The starting design is a minibinder of 84 residues, directed at a phage protein.

Target sequence: MTDTAITHGELCIIAERFLRNNGFKVAFHDRFIAAVSTGEQPDALAFRNLASCLIEAKVSRSDFLADRKKRFRVNPELGMGDWRFFICEPGLISIEELPEGWGLLHVKNGRVYKVWGWPGNAVWSSRKPFKANKQAECDYMYSALRRLQIRGYLPEVYAGIPKILKEAV

Starting design: SDYQARVFSKMTNEQLINIILAIQRRAIELAGYGYTEKEIQDNLDEMRGRKEKSSKEELIDILLSQGSGMAQEIKQKYIDAFLQ

Folding the sequences together gives this model.
């Protein structure tokens, strides 16, 4: 068990990749830190047209149980994500324990399984479980764009979308 | 800026993290959600934990991206204190 236990950081990277590969093309994991006025630090947060999705990675029961006490969990309208999921290894969180509106993803052998709450029809914009704090999401996205601007990359939004990207050798 | 980057490069990682946390605290305070001091400190502790193993270059990148007037005032305060 312990030799194969997935780390929190690995779950965050997997969550970001999963969101990006499932329609949320603008995705971030926990290595990106933004100053967001609620103080929420997403493990993964991603955006698609008209919807956002937050994933919280859990590797321990105590962390899962403590999560519900945070201000933006007690007052869910302060939280980011129109859609919200926990991601963990099988056996850590049961469906019956999920807070109202939260879904569940499992990671097994590096693959993500949709255990609960993933929409079957991809009705992301019309059946949102949460009214996300859109100002917080704007601040989060502004921070990402500002970092690109500082590094000189923001003008790329005017350059068109290349069909194939080649890495420098 | 080149000036800020030069000064930040002379600081320790702990000093850089403290600036990042000061900016976050002020952002929470200005938002006016009524967070208790314990809630603010718990948030700052979580952010510190995420940044404690970051490289100096990453910490400087984060600080340079903090461009609001509030963030610039805080950065200048710490720069001035460091150069004292």
């Amino acid at each position: 068990m312990t030799d194969t236990a997935i780390t929190h950081g690995e779950l965050c990277i997997i969550a970001e990749r999963f969101l990006r590969n499932n329609g949320f093309k603008v995705a971030f994991h926990d290595r990106f830190i933004a100053a967001v006025s609620t103080g929420e630090q997403p493990d993964a947060l991603a955006f698609r047209n008209l919807a956002s999705c937050l994933i919280e990675a859990k590797v321990s029961r105590s962390d899962f149980l403590a999560d519900r006490k945070k201000r933006f969990r007690v007052n869910p309208e302060l939280g980011m994500g129109d859609w919200r999921f926990f991601i963990c290894e099988p056996g850590l969180i049961s469906i019956e324990e999920l807070p109202e509106g939260w879904g569940l993803l499992h990671v097994k052998n590096g693959r993500v399984y949709k255990v609960w709450g993933w929409p079957g029809n991809a009705v992301w914009s019309s059946r949102k479980p949460f009214k996300a704090n859109k100002q917080a999401e704007c601040d989060y996205m502004y921070s990402a764009l500002r970092r690109l601007q500082i590094r000189g990359y923001l003008p790329e939004v005017y350059a068109g979308i290349p069909k194939i990207l080649k890495e420098a050798v | 800026s080149d000036y800020q980057a030069r000064v930040f490069s002379k600081m320790t990682n702990e000093q850089l993290i403290n600036i990042i946390l000061a900016i976050q605290r002020r952002a929470i305070e200005l938002a006016g959600y009524g967070y208790t001091e314990k809630e603010i400190q718990d948030n700052l502790d979580e952010m510190r934990g995420r940044k404690e193993k970051s490289s100096k270059e990453e910490l400087i990148d984060i600080l340079l991206s903090q461009g609001s007037g509030m963030a610039q005032e805080i950065k200048q305060k710490y720069i001035d204190a460091f150069l004292q």

All structures and outcomes here are predicted by computer, and none has been measured.

The binder's second and third helices and the loop between them gather around target residues 33 to 43. Binder Y33 and Y35 lie against target T38 and R71, while binder E39, E46 and R50 form salt bridges with target R71, K70 and D43, respectively. The fourth helix meets an arginine-rich target helix, with binder D61 paired to R151 and binder S65 against R146. Each trial changes the binder and is compared with the parent, the best design so far.

What does A27→Q/Y33→G do?

It ranks far worse, and the binder cannot be placed reliably. Glycine removes a ring that rested on target S37, T38 and L78, and may loosen the loop whose backbone bonded to target R71. The glutamine could also contribute.

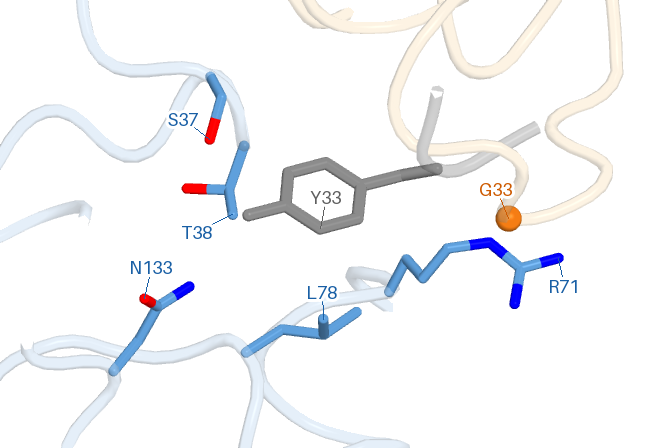
Y33→G near target S37, T38, R71 and L78, with the old side chain gray, the new one orange and the target blue. Each close-up shows one of several predicted models, with close polar atoms joined by dashes; the text follows the consensus of the predictions, so the two can differ.

How does Y35→D/R50→M fare?

Far worse, with no dependable placement. Binder Y35 leaned on target T38 and R71, and binder R50 bonded to target D43 and the backbone of Q41 and P42. Aspartate lacks the ring and methionine lacks the charge, so either loss could matter.

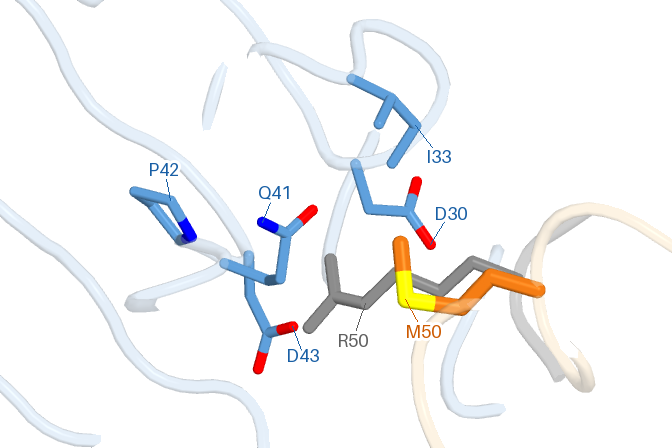
R50→M laid onto the parent's pose, near target Q41, P42 and D43.

What comes of I28→L/S65→D?

The pair ranks far worse and leaves the binding position uncertain. Binder I28 only grazed target S37 and G39, and binder S65 lay against target R146. These contacts do not explain the drop.

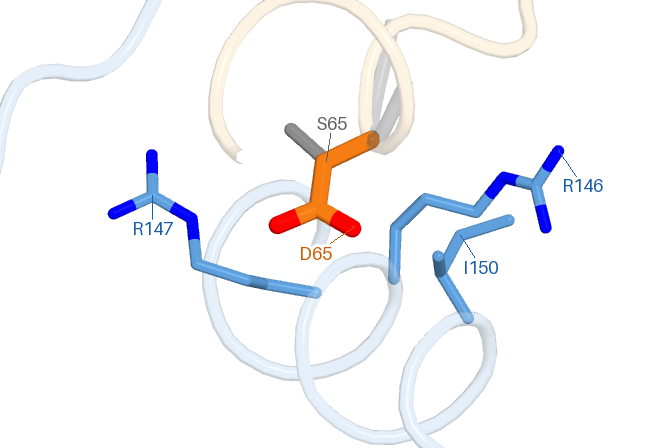
S65→D laid onto the parent's pose, near target R146, R147 and I150.

And R50→L/L64→F?

This probably ranks worse. Binder F64 makes fuller contact with target I150, but binder L50 keeps only a contact with target Q41. The lost salt bridge and hydrogen bonds may outweigh the added nonpolar contact.

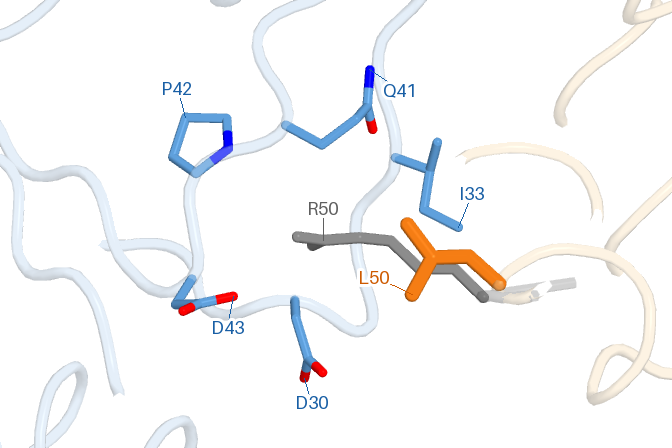
R50→L near target I33, Q41, P42 and D43.

What happens with A31→H alone?

The design ranks far worse, and no clear pose emerges. The binder's alanine just brushed target S37, which suggests a gap too tight for a histidine ring.

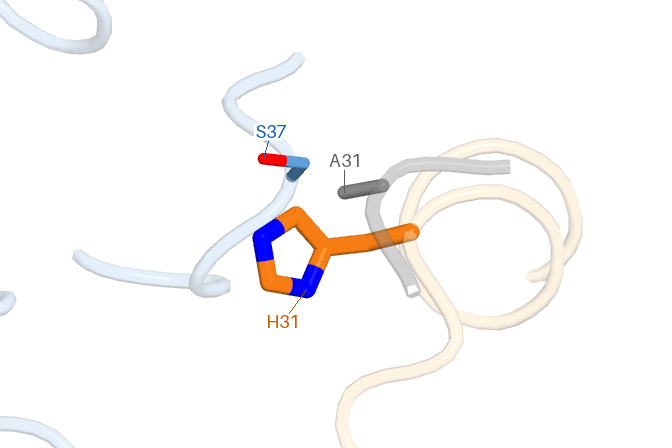
A31→H beside target S37.

Where does Q24→G/E46→T/M47→Y/R50→Q land?

It ranks far worse, without a reliable pose. The changes remove binder Q24's hydrogen bond to the backbone of target V36 and the salt bridges to target K70 and D43, and replace a methionine that touched target I33. No single cause can be separated.

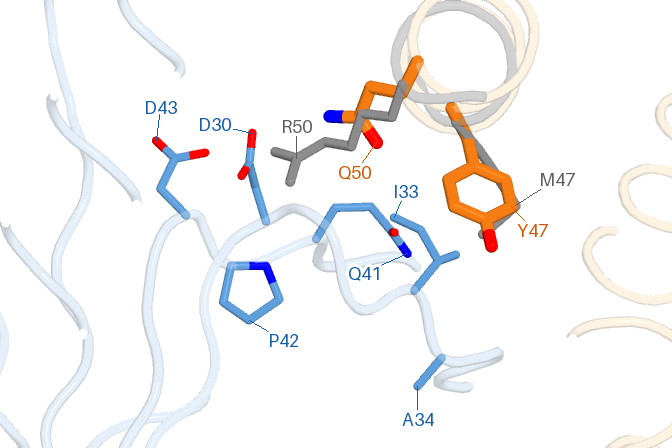
R50→Q and M47→Y laid onto the parent's pose, near target I33, Q41 and D43.

What about R50→Q/I62→L/L64→A/S65→E?

It ranks about the same and is not kept. The binder adopts a different pose: its Q50 bonds to the backbone of target A35 and S37, and its E65 to that of target R71. The tie therefore does not show that glutamine can do arginine's original job.

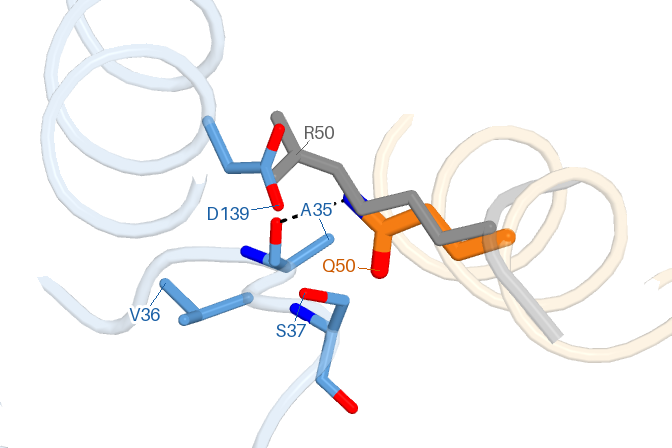
R50→Q with the old binder laid onto the new pose, near target A35, V36 and S37.

What is the effect of A27→V/E39→R/E46→R/R50→H?

The variant ranks far worse and has no trustworthy placement. Binder E39 and E46 paired with target R71 and K70, so arginines there would likely turn attraction into repulsion. The binder also gives up R50, its partner for target D43.

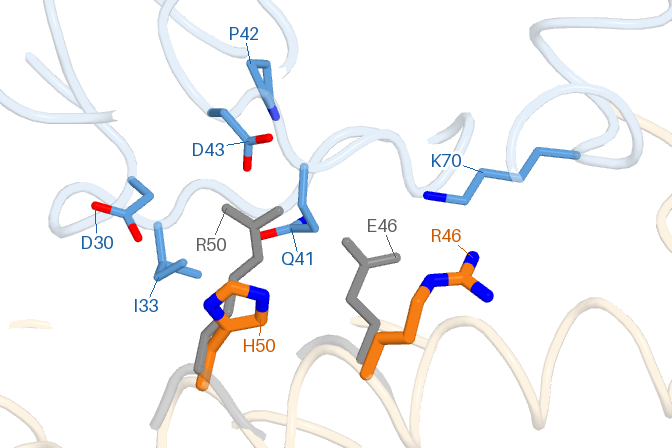
R50→H and E46→R laid onto the parent's pose, near target D43 and K70.

How does A27→V/I28→V compare?

It ranks far worse. Binder V27 now rests on target A35 and S37, V28 still only skims the target, and binder Q24 loses its contact with A35. These small shifts do not readily account for so large a fall.

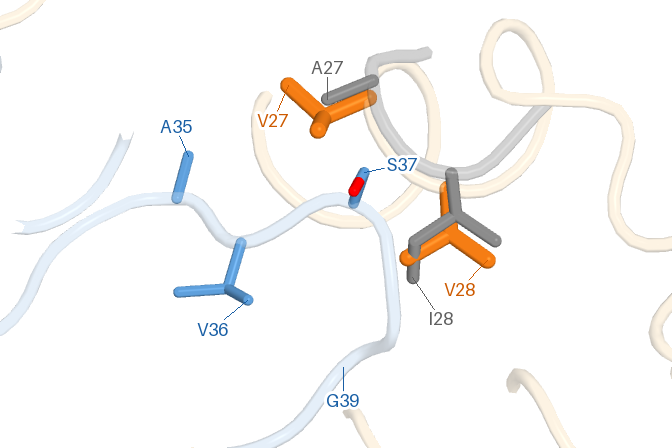
A27→V and I28→V near target A35, V36, S37 and G39.

What does K51→F/D61→F bring?

It ranks better and becomes the parent. Binder F51 touches target I33, as the lysine did. Binder F61 trades a salt bridge with target R151 for contact with R147, I150 and R151. Arginines offer flat faces and carbon stems that can suit an aromatic ring, though either change may be responsible.

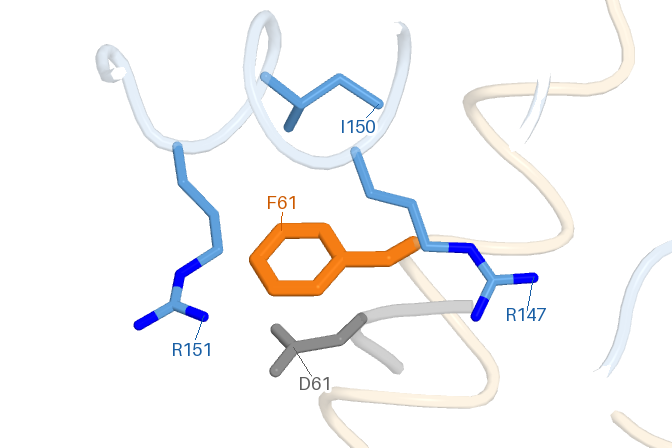
D61→F near target R147, I150 and R151.

How does I28→L/E46→Q turn out?

Far worse than the new parent. Neutral Q46 gives up the salt bridge with target K70 and touches target Q41 instead, while binder L28 remains at the margin of contact. The lost charge is a plausible cause, but I28→L has now appeared in two large drops.

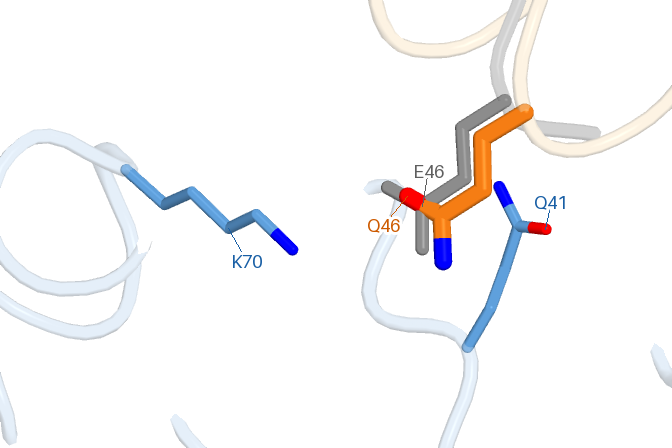
E46→Q near target Q41 and K70.

What follows from S65→T/Q66→Y?

The ranking is about level, and the parent stays. Binder T65 meets target R146 as serine did, and binder Y66 settles against target A35. Binder E57 gains a salt bridge to target R151 while binder I62 leaves R147, so gains and losses may cancel.

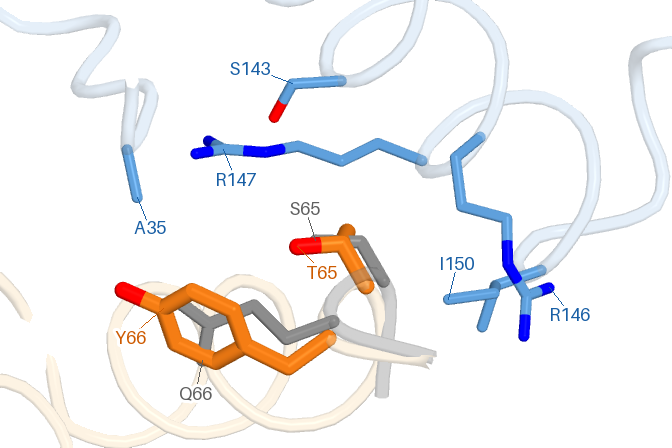
S65→T and Q66→Y near target A35 and R146.

What does G67→D do by itself?

It ranks better and is carried forward. The glycine had no steady contact, whereas the aspartate hydrogen-bonds to target Y142 and forms a salt bridge with target R146. An acid in this loop appears to reach polar partners the parent underused. Binder E57 also pairs with target R151.

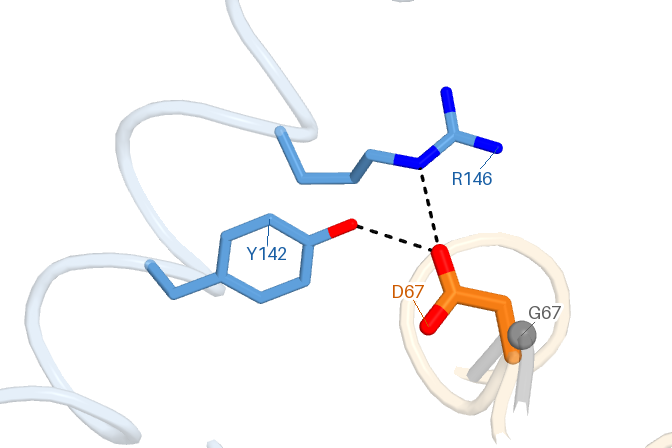
G67→D beside target Y142 and R146.

And N43→V?

It ranks about the same and is not adopted. Valine keeps the contact with target G39 but cannot make asparagine's hydrogen bond to its backbone. That bond seems dispensable, although neighbouring contacts also rearrange.

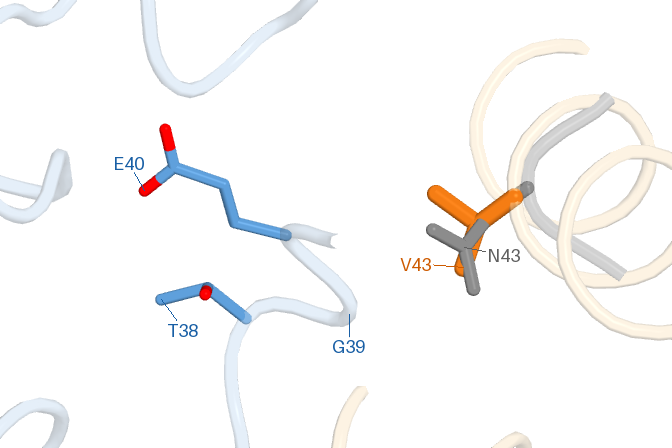
N43→V near target T38, G39 and E40.

What is the result of Q24→E/R50→H/F61→L/S65→T?

The set ranks far worse. Binder H50 loses the bonds to target Q41, P42 and D43, and binder L61 hardly reaches target I150 and R151. Binder E24 and T65 lose hydrogen bonds to target V36 and S143, respectively. The interface thins in several places, and the cost may be shared.

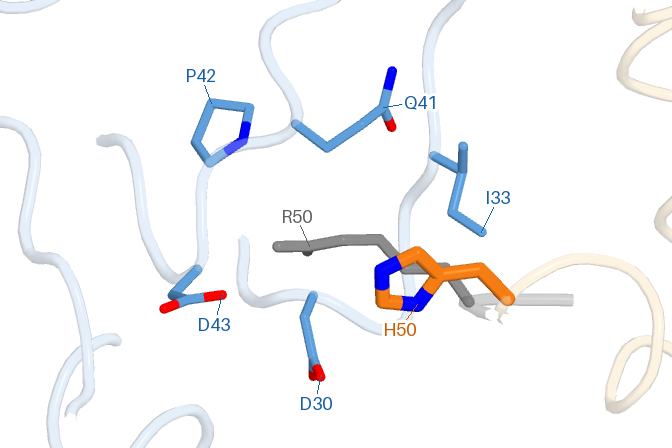
R50→H near target I33, Q41, P42 and D43.

Where does A27→K/N43→V/F51→L/S65→D stand?

It ranks better, and all four changes pass into the parent. Binder K27 hydrogen-bonds to the backbone of target A35, while V43 and L51 maintain contact with target G39 and I33. Binder D65 keeps serine's bond to target S143 and adds a salt bridge with R147.

The new polar contacts are plausible contributors, but neither is tested alone. S65→D ranked far worse alongside I28→L in an earlier parent, so its value may depend on its surroundings, or the leucine may have caused that drop.

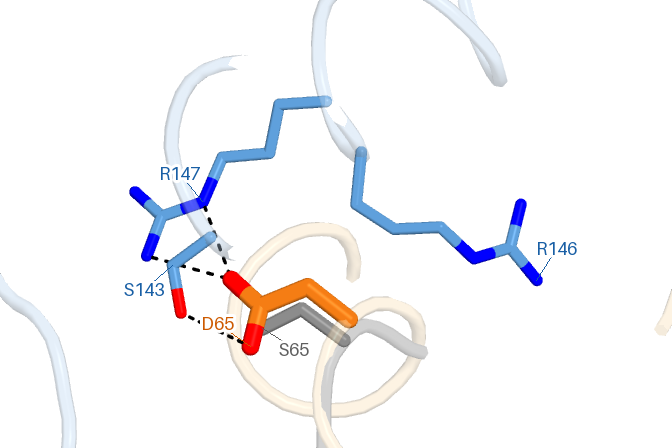
S65→D near target S143, R146 and R147.

What happens with K27→R/Y35→W/R50→Y/L64→I?

It ranks far worse. Binder R27 adds a salt bridge to target D139, W35 reaches target F72, and I64 still meets target I150. However, W35 loses the hydrogen bond to target T38's backbone, and Y50 replaces the salt bridge and backbone bonds with one hydrogen bond to target D43. The added contacts apparently do not compensate.

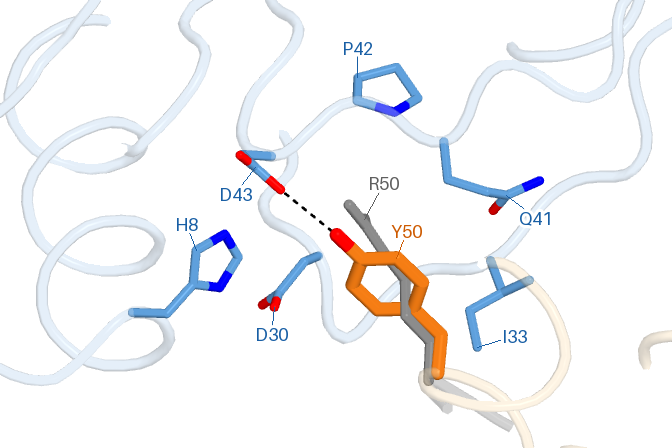
R50→Y near target D30, I33, Q41 and D43.

How does E57→Q fare?

The ranking barely moves, and the parent is retained. Glutamine drops the salt bridge with target R151 and finds no steady partner, suggesting that this charge pair contributes little.

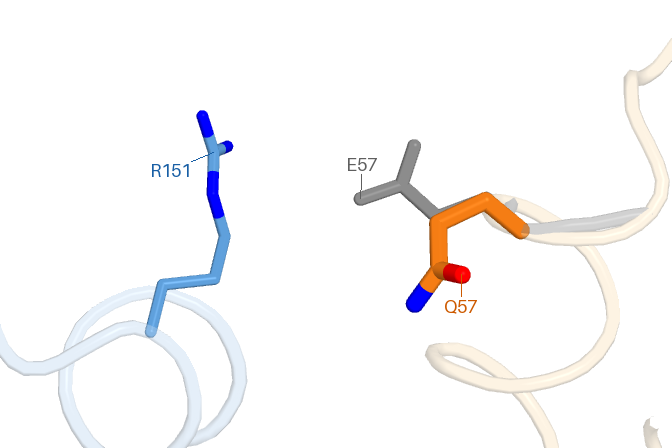
E57→Q beside target R151.

The best design overall carries A27→K/N43→V/K51→L/D61→F/S65→D/G67→D. It ranks far better than the start, and its interface is predicted with confidence.

Final design: SDYQARVFSKMTNEQLINIILAIQRRKIELAGYGYTEKEIQDVLDEMRGRLEKSSKEELIFILLDQDSGMAQEIKQKYIDAFLQ

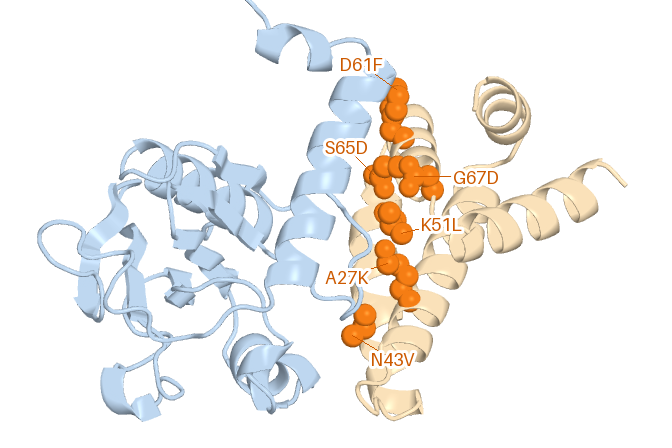
The final complex, with the target pale blue, the binder pale orange and side chains that differ from the start as orange spheres.

Against this target, the predictions favor a binder that holds two neighbouring surfaces. On target residues 33 to 43 and nearby K70 and R71, they favor binder tyrosines at 33 and 35, acids at 39 and 46, and arginine at 50 to engage D43 and the adjacent backbone. Binder Q24 and K27 add backbone hydrogen bonds, and nonpolar residues serve at 43 and 51. Along the target's arginine-rich helix, they favor phenylalanine at binder position 61 against R147, I150 and R151, with aspartates at 65 and 67 reaching Y142, S143, R146 and R147. The acid at 67 is the only gain isolated by a single change, while the one at 57 seems optional.

The predictions disfavor histidine at binder position 31. With less certainty, because the changes came in groups, they also disfavor replacing I28 or either tyrosine, and neutralizing or reversing the acids facing target K70 and R71. Replacing R50 never ranks better, and ties only when the binder takes a different pose.